Target, a DUF3846 domain-containing protein from Streptomyces: MKHIGDAILITEDGTVITVNLPADRENFAAYTAAVLRCTTLEAFDLTDGVTVWLDEEGLGQWPYNALMDALGNLHGHTNSFHGPVLITGYSTHVQPLTTDQAIQLLKELNDAGA
Starting binder, a 74-residue minibinder: SDPDYVEIIFFLDEAVEVIIYDLETGEIIVEMNLLPGINRLSIENKYDGLRIEVDGKTYDIEDLDADEIEIDAR

Structure prediction before any mutation:
Amino acid sequence: MKHIGDAILITEDGTVITVNLPADRENFAAYTAAVLRCTTLEAFDLTDGVTVWLDEEGLGQWPYNALMDALGNLHGHTNSFHGPVLITGYSTHVQPLTTDQAIQLLKELNDAGA
Amino acid sequence: SDPDYVEIIFFLDEAVEVIIYDLETGEIIVEMNLLPGINRLSIENKYDGLRIEVDGKTYDIEDLDADEIEIDAR
């Protein structure tokens, strides 16, 4: 794999896309709102060091995201996810996924989409 | 097992909507808004060709034997 990406976008119809994050961290919120096509972001802790970003109003606006729900279930969550989601690293602030995090998530998504 | 993804790099000077289609079926693979700058995306390497629409302009990639595609829409 030549480029793993800083983050993983999962569309509500099940397409998995890796993306880079803006170099300037100040631009994360605007970038993510543009990519997810929303106004207000919500953060959901998937597992230690990994955060899912989504439209705060997603339930009322977007279709069900079955692949993201399946990923959540693998990590012990029963939450429903609607609309596209962006998965990033997180410690004290948002950061790119590490290579190990990205590889593991992509494997889990491949397994869940089977 | 090697290259599972195709990288697409957008060079943008304004915020635009990007739509990527499976060229064979015409189905939308992804529809997203991107901000100005260099935007690197990777999608699964399972399509024979892509149609990429940026700001009303279309780019047809009919032979996906390259692992990197550049779209300069500046």

Everything said here about structure and binding comes from computed models of the complex, judged at the interface, and not from laboratory measurement.

## Step 1: E27K

E27 sits in the loop just before the binder's third strand and has no steady contact with the target. The mutation swaps its negative charge for a positive one. In silico, the variant outperforms the starting design by a large margin and becomes the running best.

K27 finds no steady partner either, so direct contacts don't explain the gain. Nearby, the binder's N33 adds a backbone-to-backbone hydrogen bond with the target's A34, while S42 loses a hydrogen bond to T18. A plausible reason is charge: both chains are rich in acidic residues, and a lysine may ease their mutual repulsion.

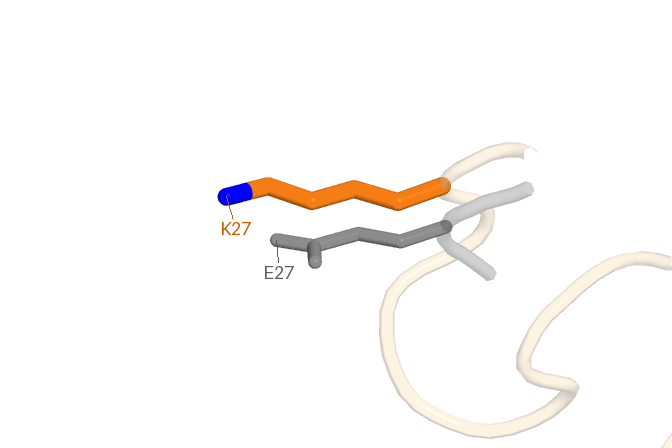
Close-up of E27K, with the old side chain in gray and the new one in orange; target residues would be blue, but none is close enough to be drawn. These views use one predicted model apiece and draw its polar contacts as dashes; the discussion ignores those that don't recur across predictions.

## Step 2: N39H

N39 is on the binder's fourth strand, where it makes only slight contact with the target's Y31. Histidine puts a larger, aromatic ring in its place. The modelled interface deteriorates sharply, and the running best stays as it was.

The model gives no reliable placement for H39, so there are no new contacts to read. Nothing in the old ones explains so large a drop, since N39 was contributing little.

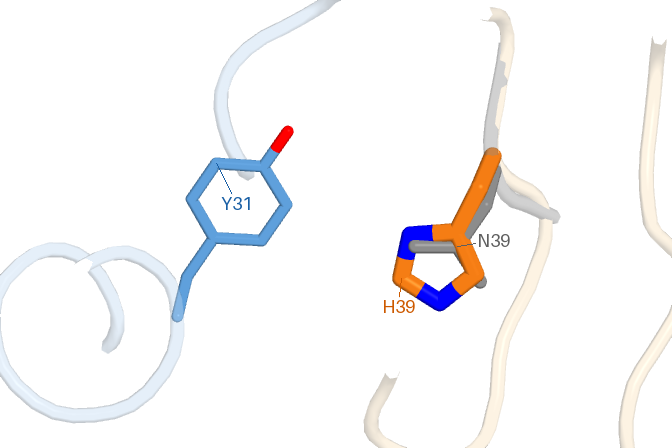
Close-up of N39H, with the new side chain laid onto the earlier pose near the target's Y31.

## Step 3: I29E + E31S + L41Q

Three strand positions change together. I29 gives a backbone hydrogen bond to T15 of the target, E31 lies against R37 and forms a salt bridge with it, and L41 rests on I17. The triple variant is predicted to bind far more weakly, so the running best is unchanged.

The binding pose is no longer dependable, and the three effects can't be separated. One likely contributor is polarity: glutamine is a poorer match than leucine for the greasy side chain of I17.

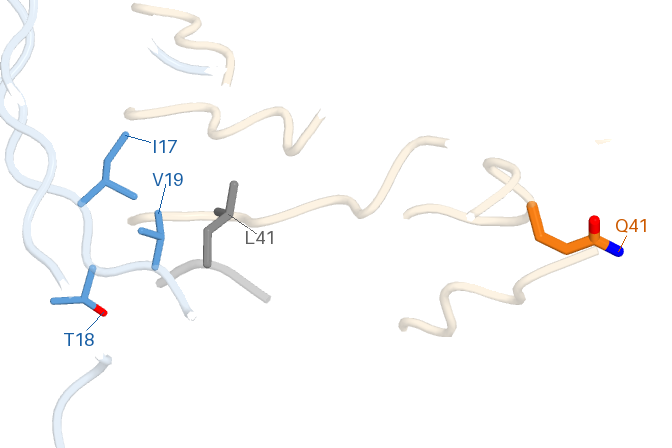
Close-up of L41Q, laid onto the earlier pose beside the target's I17, T18 and V19.

## Step 4: S42T + D63N

S42, on the fourth strand, pairs backbone to backbone with the target's T18. D63 is in a loop with no steady target contact. Threonine keeps serine's hydroxyl and adds a methyl group; asparagine removes a negative charge. Predicted affinity falls steeply, and neither mutation is carried forward.

On paper the contacts look richer. T42 keeps the backbone pairing and adds side-chain hydrogen bonds to T18, one of them to its backbone, while N63 still touches nothing steadily. The contacts therefore don't account for the result, and the pair leaves open which mutation is responsible.

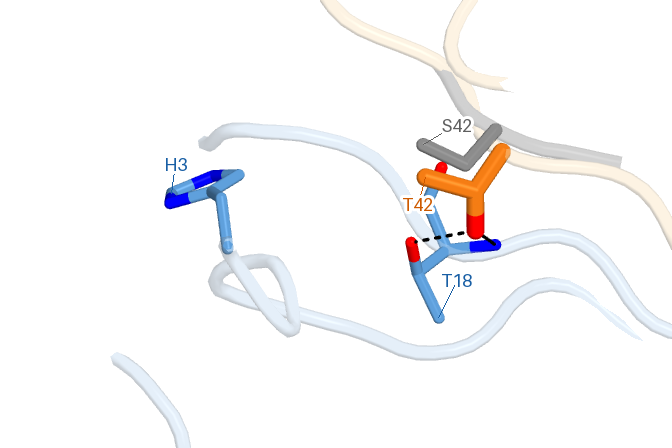
Close-up of S42T beside the target's H3 and T18.

## Step 5: E31Q + N39H

The running best still has E31, with its salt bridge to the target's R37, and N39, with its slight touch on Y31. Here glutamine gives up the charge at 31 while histidine enters at 39. The pair is expected to be a stronger binder, by a clear margin, and both mutations join the running best.

Q31 stays against R37, with one hydrogen bond from its backbone and another from its side chain. H39 now rests on Y31, a contact that suits two aromatic rings. The binder's I38 and R40 gain backbone hydrogen bonds to N20, while L35 lets go of Y31. Histidine did badly at 39 when E31 was present, so its value seems to depend on its surroundings, though Q31 has not been tried alone.

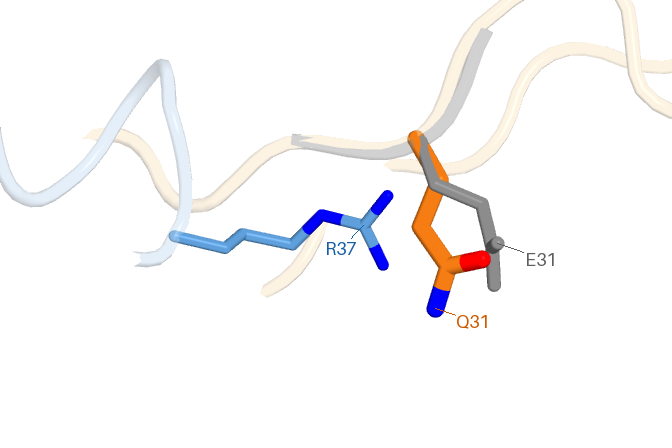
Close-up of E31Q beside the target's R37.

## Step 6: A15K + I38V + R40I

A15 is a loop residue without steady target contact. I38 and R40, on the fourth strand, both make backbone hydrogen bonds to the target's N20, and R40 also pairs with it backbone to backbone. The combination underperforms badly in silico, leaving the running best in place.

No trustworthy pose emerges, so the fate of the N20 contacts is unknown. Those bonds come from the backbone, which all three replacements still possess, so lost side-chain chemistry is not an obvious explanation.

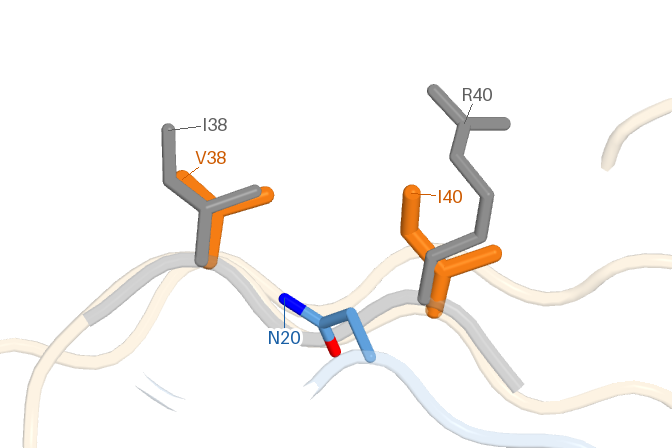
Close-up of I38V and R40I, laid onto the earlier pose beside the target's N20.

## Step 7: I29L + M32D + N33L

These neighbors line the third strand. I29 bonds to T15 through its backbone and also rests on it, M32 covers V35, and N33 pairs backbone to backbone with A34 and V35 while lying against A34. The modelled interface worsens greatly, and the running best holds.

The new side chains can't be placed with confidence. Aspartate at 32 is the most suspect on chemical grounds, because it would set a negative charge against the greasy V35, but the other two mutations may share the blame.

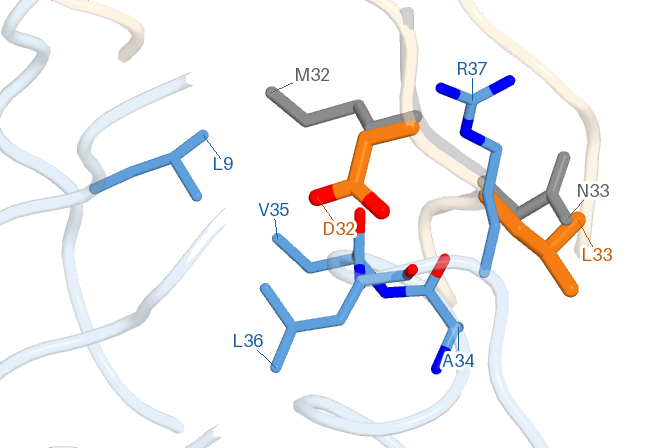
Close-up of M32D and N33L, laid onto the earlier pose near the target's L9, A34, V35, L36 and R37.

## Step 8: R40I

Now R40 changes alone. It holds the target's N20 through backbone hydrogen bonds, and isoleucine replaces its long, charged side chain with a compact greasy one. The variant is predicted to bind much more weakly, so R40 stays.

Again the modelled pose is unreliable. This single mutation shows that isoleucine at 40 is poorly tolerated in this background, but the listed backbone contacts don't reveal why.

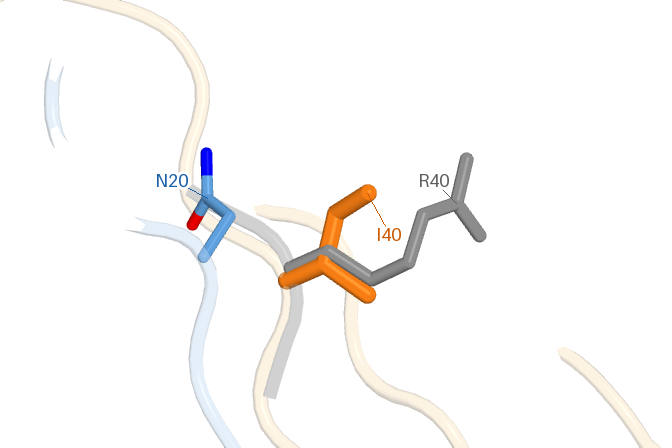
Close-up of R40I, laid onto the earlier pose beside the target's N20.

## Step 9: Q31E + N33T + H39N

Two of these mutations restore the starting residues at 31 and 39. Q31 makes its two hydrogen bonds to R37, H39 lies on Y31, and N33 pairs with A34 and V35. Threonine at 33 is the new element. Predicted affinity drops a long way, and the running best is kept.

This time the pose is readable. E31 recovers the salt bridge with R37, T33 retains all of N33's contacts, and L35 returns to Y31. N39, however, only grazes Y31 and N20. Losing the aromatic contact may matter more than regaining the salt bridge, though threonine's part is unresolved.

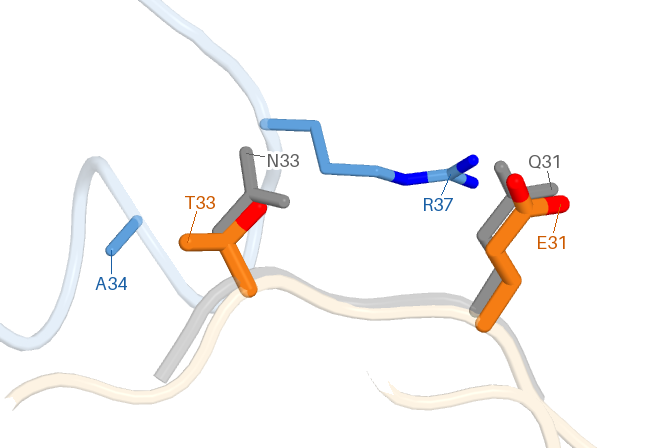
Close-up of Q31E and N33T beside the target's A34 and R37.

## Step 10: Q31F + N33R

Q31 bonds to and lies along the target's R37, and N33 pairs with A34 and V35. Phenylalanine brings a greasy ring to the first site, arginine a long positive chain to the second. In the model the interface is far poorer, and the running best does not move.

No dependable contacts remain to compare. A reasonable inference is that phenylalanine can't replace the side-chain hydrogen bond glutamine makes to R37; whether arginine does further harm is unclear.

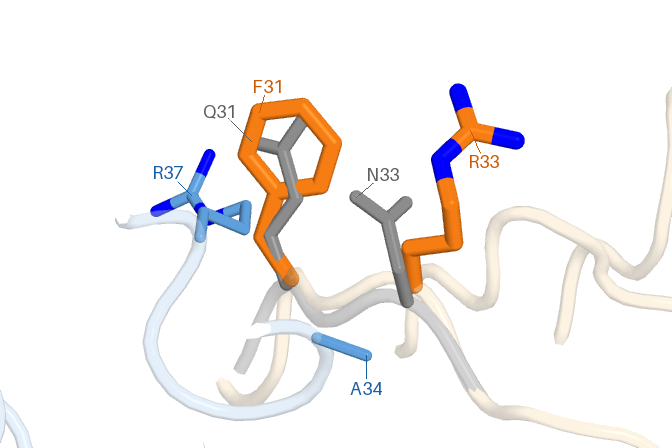
Close-up of Q31F and N33R, laid onto the earlier pose beside the target's A34 and R37.

## Step 11: V30W + Q31W + L41S

V30 nestles against T11 and I17 of the target, Q31 engages R37, and L41 covers I17 and V19. Two bulky tryptophans and a small polar serine replace them. The design is expected to be a much weaker binder, and the running best stands.

The pose can't be trusted. Size is a likely problem, since two neighboring residues grow considerably where the strand already lies close to the target, but the three changes can't be untangled.

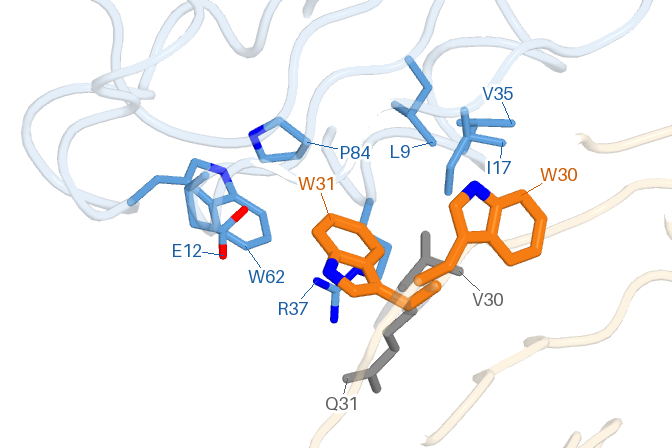
Close-up of V30W and Q31W, laid onto the earlier pose near the target's L9, E12, I17, V35, R37, W62 and P84.

## Step 12: L41Y

L41 changes by itself here. Its side chain fills the space against the target's I17 and V19, and tyrosine offers a larger ring with a polar hydroxyl. Computed binding weakens severely, so leucine is retained.

No confident placement is found for Y41. Because nothing else changed, the loss belongs to this mutation, and the likeliest reason is that tyrosine is too big or too polar for the space leucine fills.

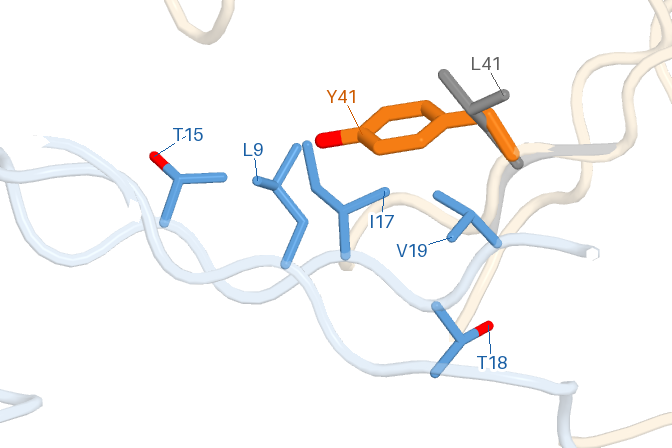
Close-up of L41Y, laid onto the earlier pose near the target's L9, T15, I17, T18 and V19.

## Step 13: N33D + S42L + Y47N

N33 pairs with the target's A34 and V35, S42 pairs with T18 through its backbone, and Y47 is a loop residue with no steady target contact. The triple variant falls far short of the running best in silico, and none of it is kept.

D33 gains a salt bridge with R37 but keeps backbone pairing only with A34. L42 holds T18 and reaches I4, and the binder's E17 also bridges to R37. Against that, V30 loses T11 and Q31 loses its backbone bond to R37. The added salt bridges evidently don't rescue the prediction, and the culprit can't be singled out.

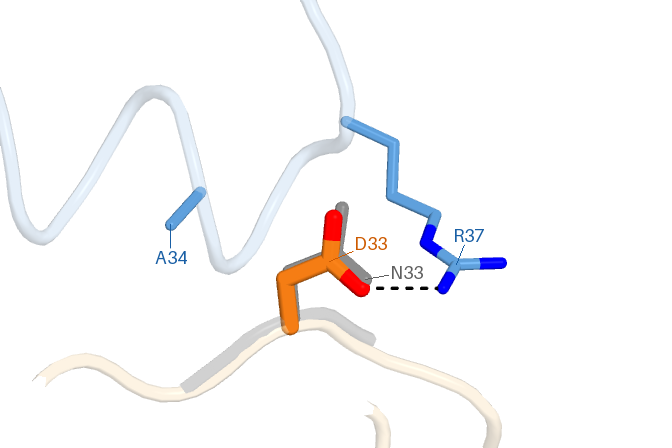
Close-up of N33D beside the target's A34 and R37.

## Step 14: I28Y + L41W

I28 sits in the loop before the third strand without steady target contact, while L41 covers I17 and V19. Both become large aromatics. Predicted binding is drastically weaker, and the running best remains.

The pose is again uncertain. Tryptophan's bulk at 41 is a likely cause, in keeping with the result for tyrosine there, but I28Y may contribute.

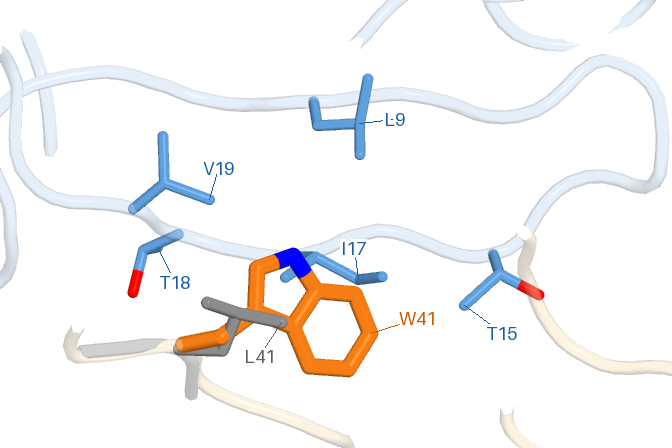
Close-up of L41W, laid onto the earlier pose near the target's L9, T15, I17, T18 and V19.

## Step 15: L34M + Y47N

L34, on the third strand, lightly touches the target's V35, and Y47 has no steady partner. Methionine is a flexible, still greasy substitute for leucine. The modelled interface suffers a large setback, so both mutations are dropped.

M34 loses the light touch on V35, and neighboring N33 loses its backbone pairing with that residue. R40 gains contact with H3. These shifts are modest beside the size of the drop and explain it only in part.

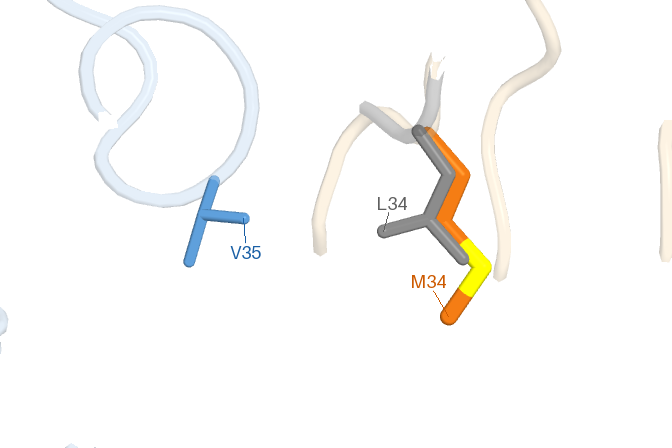
Close-up of L34M beside the target's V35.

## Step 16: R40I + S42T + I43M

All three positions lie on the fourth strand. R40 and S42 hold N20 and T18 through their backbones, and I43 rests on I17. The trio is predicted to bind more tightly, by a clear margin, and becomes the running best.

I40 keeps the backbone bonds to N20 and adds side-chain contact with it. T42 keeps its pairing with T18, while M43 touches V16 and I17 only lightly. Elsewhere, the binder's D67 and E68 form salt bridges with K2, an attraction of opposite charges that may help. R40I failed alone, so its acceptance here appears to depend on its companions.

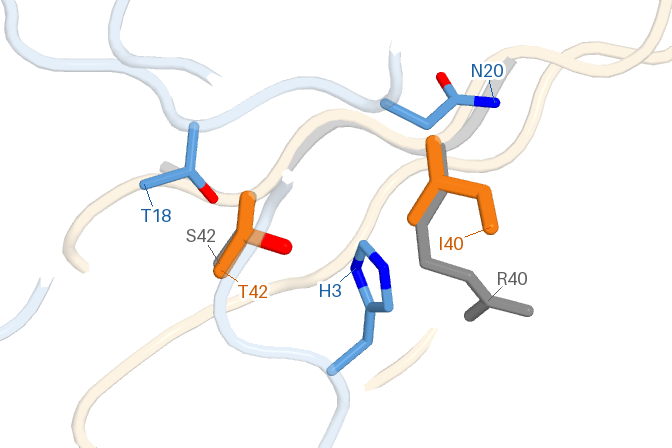
Close-up of R40I and S42T beside the target's H3, T18 and N20.

## What this target wants from a binder

The best design overall is the one from step 16, carrying E27K + E31Q + N39H + R40I + S42T + I43M, and it is predicted to be a far stronger binder than the start: SDPDYVEIIFFLDEAVEVIIYDLETGKIIVQMNLLPGIHILTMENKYDGLRIEVDGKTYDIEDLDADEIEIDAR

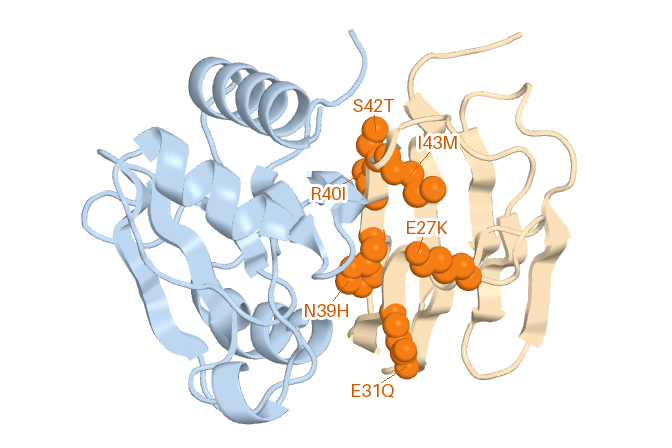
The whole complex, with the target in pale blue, the binder in pale orange and the side chains that differ from the start as orange spheres.

The predictions favor two binder strands held against the target largely by backbone hydrogen bonds, with compact greasy side chains between them and the target. Position 41 gives the clearest lesson: keep leucine over I17 and V19. Tyrosine fails there alone, and glutamine, serine and tryptophan fail in company. V30, against T11 and I17, and M32, against V35, are best left greasy, though their replacements were only tried in groups.

At 31, facing R37, glutamine is the favored choice, but it arrived together with H39. Histidine at 39 suits the aromatic Y31 in that setting and not beside E31. N33 is worth keeping: leucine, threonine, arginine and aspartate all appear in losing combinations, even where many contacts survive.

Positions 40 and 42 depend on context. Isoleucine and threonine are favored there together with M43, yet R40I fails alone and S42T fails alongside D63N. Away from the strands, a lysine at 27 helps without touching the target, and acidic residues at 67 and 68 can reach K2.

What to avoid is bulk or polarity at 41, charge against V35, and trust in a contact tally alone, since several variants with added hydrogen bonds or salt bridges are still predicted to bind far more weakly.